The target is large ribosomal subunit protein uL18 from Lachnoclostridium phytofermentans.

Target sequence: MVKKVNKSEVRIKKHNRIRNRFSGTPTRPRLAVFRSNNHMYAQIIDDTVGNTLVSASTLEKGVKAELEKTNDVAAAAMLGTVIAKKALEKGITTVVFDRGGFIYQGKVQALAEAAREAGLNF

Starting nanobody, numbered sequentially along the chain: QVQLQESGGGLVQAGGSLRVSCAASGRTDSIFTMAWFRQAPGKEREFLAAMDRYGVALYGDSVRGRFTISRDYAKNSVDLQLDGLRPEDTAVYYCAARDEPRPGHTEGDFDYWGQGTQVTVSS

Predicted structure:
Amino acid sequence: MVKKVNKSEVRIKKHNRIRNRFSGTPTRPRLAVFRSNNHMYAQIIDDTVGNTLVSASTLEKGVKAELEKTNDVAAAAMLGTVIAKKALEKGITTVVFDRGGFIYQGKVQALAEAAREAGLNF
Amino acid sequence: QVQLQESGGGLVQAGGSLRVSCAASGRTDSIFTMAWFRQAPGKEREFLAAMDRYGVALYGDSVRGRFTISRDYAKNSVDLQLDGLRPEDTAVYYCAARDEPRPGHTEGDFDYWGQGTQVTVSS
Repeated sequence: MVKKVNKSEVRIKKHNRIRNRFSGTPTRPRLAVFRSNNHMYAQIIDDTVGNTLVSASTLEKGVKAELEKTNDVAAAAMLGTVIAKKALEKGITTVVFDRGGFIYQGKVQALAEAAREAGLNF
Repeated sequence: QVQLQESGGGLVQAGGSLRVSCAASGRTDSIFTMAWFRQAPGKEREFLAAMDRYGVALYGDSVRGRFTISRDYAKNSVDLQLDGLRPEDTAVYYCAARDEPRPGHTEGDFDYWGQGTQVTVSS
């Protein structure tokens, strides 16, 4: 007798696929990037407990003061440097980079390259 | 394939200032980071500052607030402004470069080096 595909099993597989793609752990937390029209945001996340360990954005006075614009390649590079320095201060040296569905170029690439330059391994 | 040339070294009194410059030639479009190091006699090369291709600067802990790295667009150079100089700052100052981002800022993390420029701070 042939068993029909279980809707619950399909939903579980879809959920697991999404989570497994970019799961952060305590030893390799996830560096995630978000964007709005005017600002950029970065977080380092331990997905095993759902905690954000470190965050930075172009909204912060220290970051914003160093920039002419908050949404260009230079801003992305500065944000990458800032999130990396905050991570290192907390002893986080190695991450998994989650480009969040963005293509690895332009601002996303600039953020990642600057984060590596500032001391993060990934 | 990249060549680096430092200039601007010299003798200066304690408390004084000096600007050293680094010009790159050759395959300069491949350079990701330009950096400044120094080496006092009998010591290892010490990282001072770096600037990446996005214009973001990084500083070594010992010189933060006294030294400033910048671009001089008129000269197509990367410069290091040395302020508040002390006799302990006496060293050969080296320009270095690399083609890709790396987390380390030690001598072994850079691929191209200049000949160095002597900075001497007298009391």

All structures and effects on binding described here were computed, and none has been tested experimentally.

## Mutant 1: V56S and P101R

The binder's V56, in CDR2, rested against target A77, M78 and T81, while P101, in CDR3, lay against target E113 and E117. The mutant was predicted to bind far less tightly than the starting design, which remained the working design. No reliable pose emerged. Serine may have weakened a nonpolar contact, or arginine may have loosened a loop that proline had stiffened.

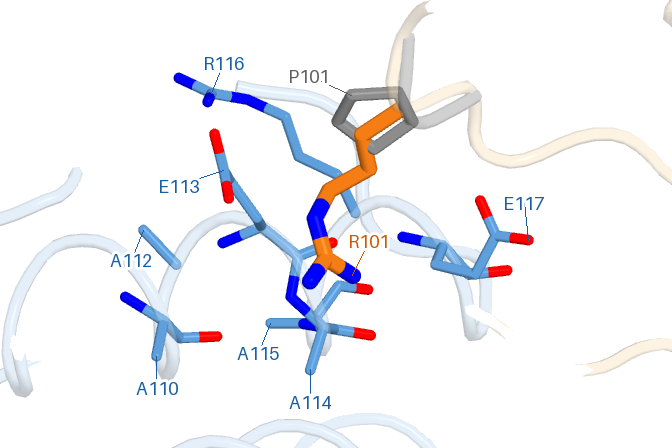
P101R overlaid on the earlier pose, with the old side chain gray, the new one orange and target residues, including E113 and E117, blue. Throughout, dashed lines are the polar contacts of just the one model drawn; the text follows the consensus of the predictions, so the two can differ.

## Mutant 2: F32A and P103V

The binder's F32, in CDR1, covered target E113 and E117, and P103, in CDR3, met target G119. Predicted binding deteriorated sharply, and both substitutions were dropped. The binder could not be placed with confidence, perhaps because alanine left a gap where the aromatic ring had been.

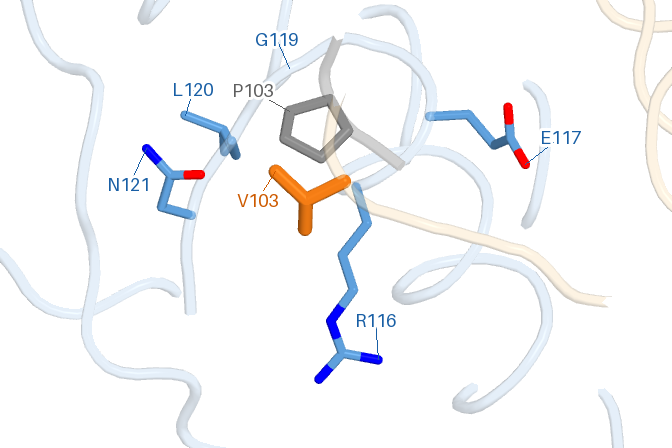
P103V near target R116, G119 and N121.

## Mutant 3: T33P and R98K

The binder's T33, in CDR1, hydrogen-bonded to target E117, and R98, in CDR3, formed a salt bridge with the same glutamate. Engagement was expected to be severely impaired, so the working design stood. The modeled pose was uncertain. Proline lacks a hydroxyl, and lysine lacks arginine's reach and forked hydrogen bonding, so either could have loosened the hold on E117.

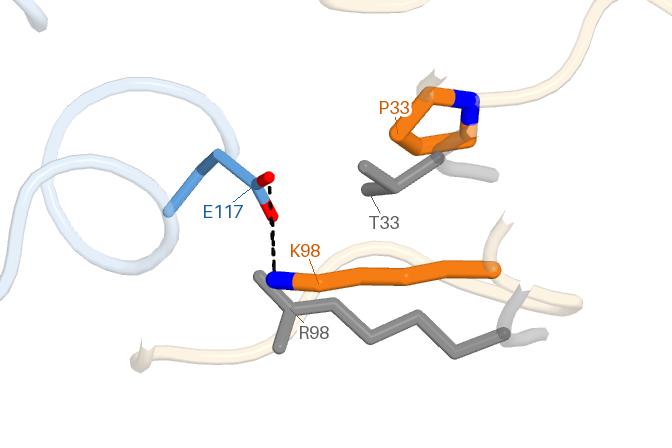
R98K and T33P around target E117.

## Mutant 4: F32L and R102K

The binder's F32 lay against target E113 and E117, while R102 hydrogen-bonded to E117 through its backbone. These substitutions greatly impaired predicted binding and were discarded. No dependable pose was found. Lysine could in principle make the same backbone bond, which casts some suspicion on the loss of the flat ring, though neither change was tested alone.

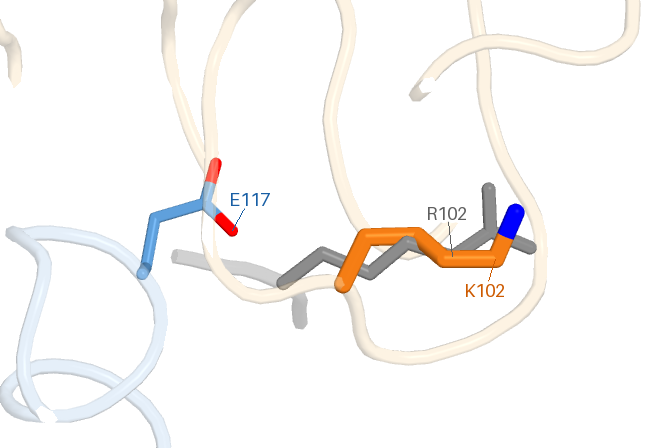
R102K overlaid on the earlier pose beside target E117.

## Mutant 5: T33S and H105K

The binder's T33 pressed against target E117 and hydrogen-bonded to it, while H105, in CDR3, bonded to that residue's backbone. The prediction was a large gain in binding, and this mutant became the working design.

S33 and K105 kept their respective hydrogen bonds, although serine no longer made threonine's packing contact. Removing a methyl group may have eased crowding, and lysine's positive charge may have suited the acidic surroundings. The contacts changed too little to explain the gain or assign it to either substitution.

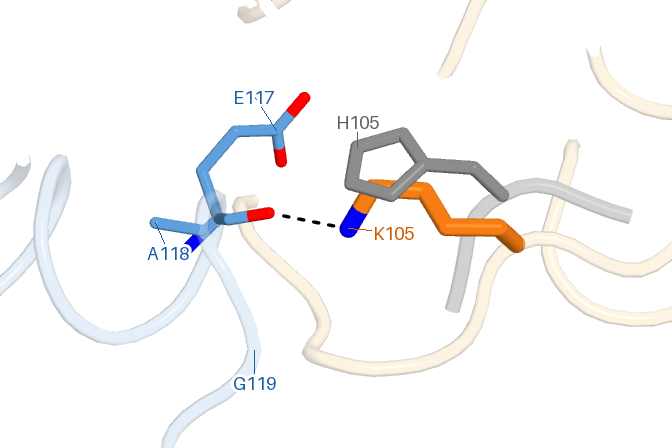
H105K beside target E117, A118 and G119.

## Mutant 6: S33G and D52S

The binder's S33 hydrogen-bonded to target E117, whereas D52, in CDR2, only grazed target A114. The result was a much weaker predicted binder than the working design, and it was set aside. Its placement was unresolved. Glycine removed the hydroxyl that had bonded to E117, a plausible cause, though D52S may have contributed.

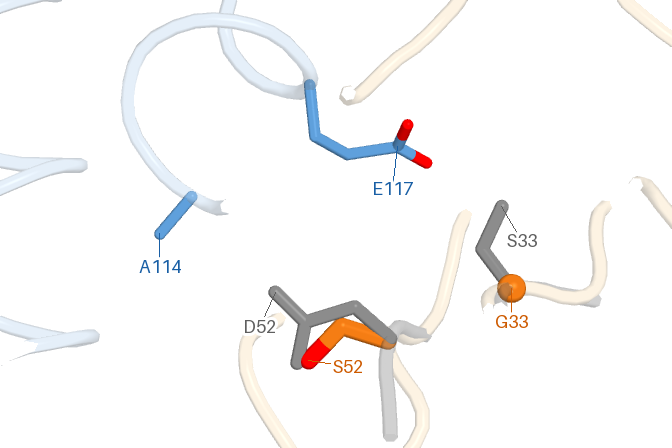
D52S and S33G overlaid on the earlier pose near target A114 and E117.

## Mutant 7: F32H and L58Y

The binder's F32 contacted target E113 and E117, and L58, in CDR2, sat against target E117 and A118. The modeled complex was far less tight, leaving the working design unchanged. There was no trustworthy pose to inspect. Histidine may have been too polar to replace phenylalanine, or tyrosine too bulky for leucine's place.

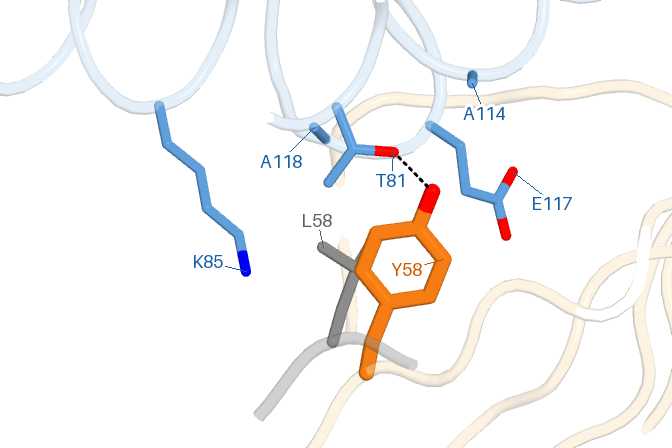
L58Y near target T81, K85, E117 and A118.

## Mutant 8: S33I and Y54R

The binder's S33 bonded to target E117, while Y54, in CDR2, lay across target V73, A77 and A110 and hydrogen-bonded to E113. Computed binding fell steeply, and neither substitution was kept. No convincing pose formed. Isoleucine could not supply serine's hydrogen bond, and arginine was probably a poor partner for the nonpolar patch under tyrosine's ring.

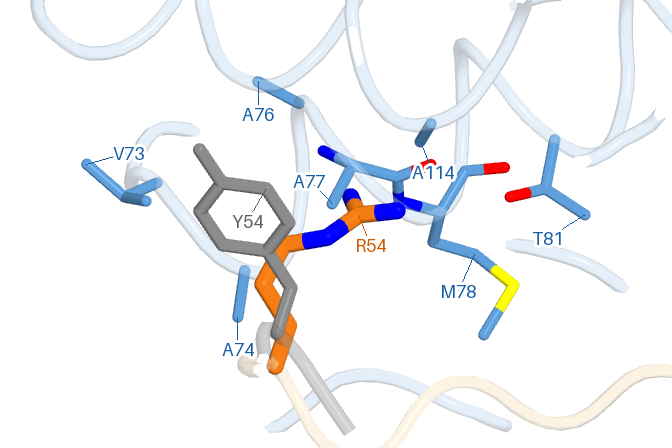
Y54R overlaid on the earlier pose near target V73, A74 and A77.

## Mutant 9: F32M and P103Y

The binder's F32 rested on target E113 and E117, and in the working design P103 touched target R116, G119 and N121. Engagement was predicted to suffer greatly, so the pair was abandoned. The pose was again uncertain. Flexible methionine may have imitated the flat ring poorly, or tyrosine may have disturbed the shape of CDR3.

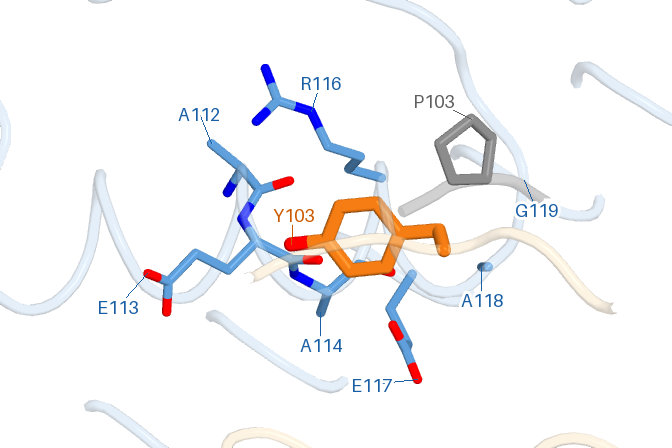
P103Y overlaid on the earlier pose near target R116, E117 and G119.

## Mutant 10: D29S and D52M

The binder's D29, in CDR1, had no persistent contact with the target, and D52 just brushed target A114. Together the substitutions improved predicted binding, and both joined S33 and K105 in the working design.

S29 still made no lasting contact, but M52 settled against target A114 and E117. Methionine plausibly filled space while removing a negative charge near the glutamate. D29S also removed a charge, so its share could not be excluded.

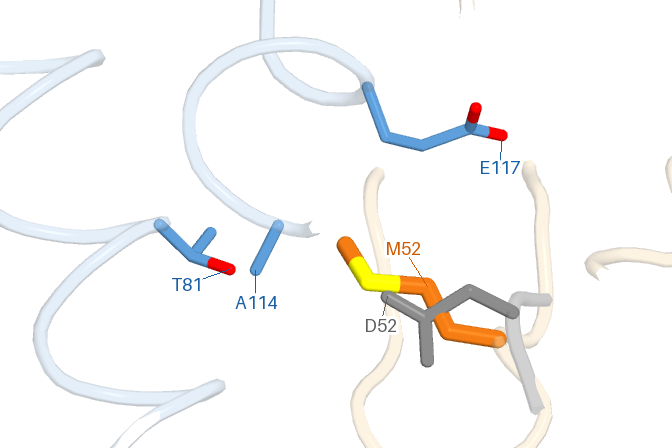
D52M near target T81, A114 and E117.

## Mutant 11: S33T and M52T

The binder's S33 bonded to target E117, and M52 lay against target A114 and E117. The prediction was a large loss of binding, so S33 and M52 stayed. No pose could be assigned reliably. Threonine at binder position 33 had been compatible with the starting pose, which suggests that shortening M52 mattered, though the two changes may have compounded each other.

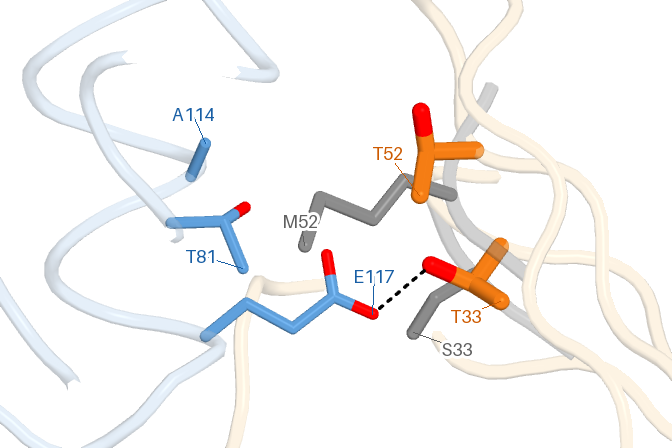
M52T and S33T near target T81, A114 and E117.

## Mutant 12: R98Y and P101N

The binder's R98 paired with the charge of target E117, while P101 touched target E113, R116 and E117. This came out a far weaker predicted binder and was not carried forward. Its orientation on the target was uncertain. Tyrosine could not form the salt bridge, and asparagine probably left the loop more flexible.

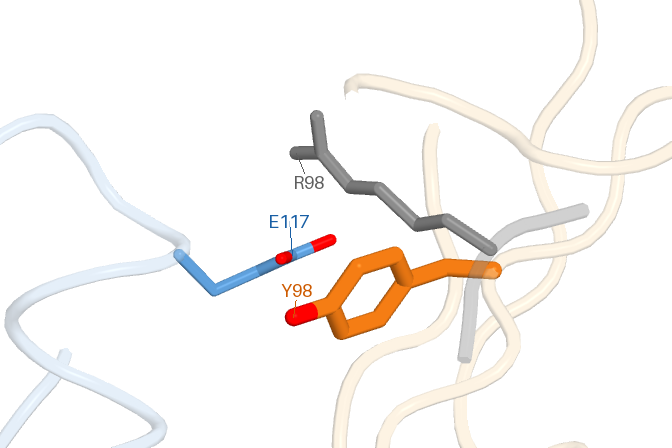
R98Y overlaid on the earlier pose beside target E117.

## Mutant 13: P103V and K105R

The binder's P103 met target G119 and N121, and K105 bonded to the backbone of target E117. The mutant was expected to bind much less tightly than the working design, which was retained. It yielded no credible pose. Arginine preserved the charge, and P103V had also appeared in mutant 2, so losing proline was a plausible but unisolated cause.

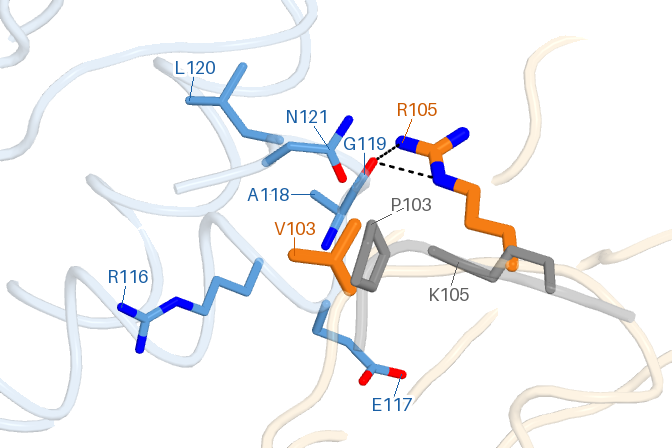
P103V and K105R near target E117, G119 and N121.

## Mutant 14: F32L and P103S

The binder's F32 covered target E113 and E117, while P103 sat against target G119 and N121. Modeled binding worsened greatly, and both substitutions were rejected. The pose remained undetermined. As in earlier mutants at these positions, the aromatic surface or the proline's rigidity may have been needed.

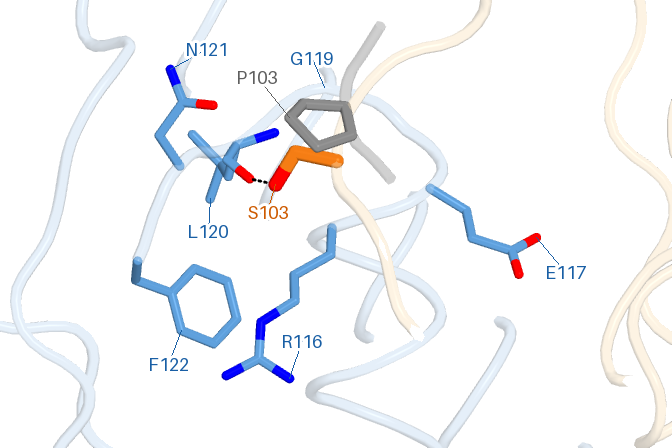
P103S near target R116, G119 and N121.

## Mutant 15: A57M and L58F

The binder's A57, in CDR2, made no consistent target contact, and L58 rested against target E117 and A118. Engagement was predicted to be strongly impaired, so the working design stood.

M57 made no stable contact either, while F58 kept leucine's partners and also reached target T81. These contacts did not explain the loss. Mutant 7 also put a ring at binder position 58, so crowding was one possibility.

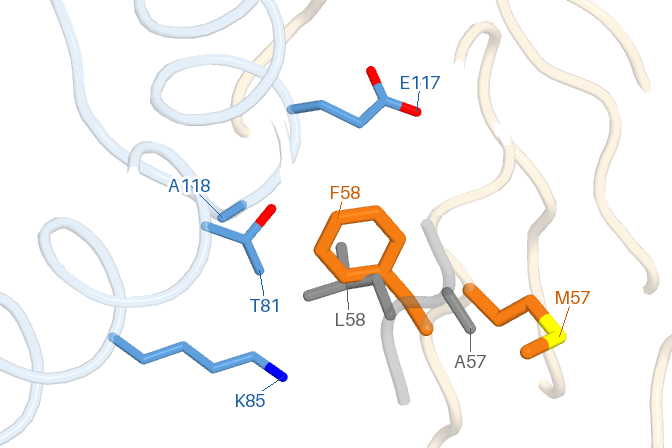
L58F and A57M near target T81, K85, E117 and A118.

## What the predictions favor

The best design was mutant 10, carrying D29S, T33S, D52M and H105K. It had a confidently modeled interface and far better predicted binding than the start.

Final sequence: QVQLQESGGGLVQAGGSLRVSCAASGRTSSIFSMAWFRQAPGKEREFLAAMMRYGVALYGDSVRGRFTISRDYAKNSVDLQLDGLRPEDTAVYYCAARDEPRPGKTEGDFDYWGQGTQVTVSS

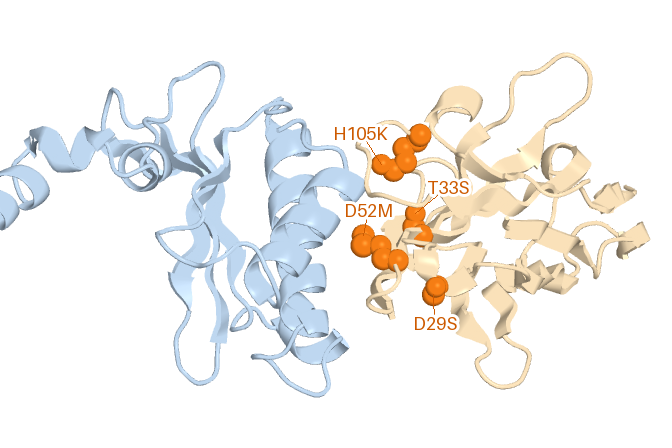
The final complex, with the target pale blue, the binder pale orange and side chains that differ from the start as orange spheres.

The predictions favor a binder organized around target E117, with a small hydroxyl side chain at binder position 33, arginine at 98 for the salt bridge, a backbone hydrogen bond from 102 and lysine at 105 reaching the target's backbone.

Around that center, they favor close-fitting, largely nonpolar side chains. Binder F32 covered target E113 and E117, M52 reached A114, V56 met A77, M78 and T81, and L58 lay against A118. Binder Y54 combined a ring over target V73, A77 and A110 with a hydrogen bond to E113. The binder's prolines at 101 and 103 probably held CDR3 against the end of the target helix and the following loop.

The changes to avoid are replacing binder F32, R98 or either proline, removing the hydroxyl at 33, shortening M52, making 54 charged or 56 polar, and putting a ring at 58. Because every substitution came paired with another, these preferences remain inferences about the individual positions.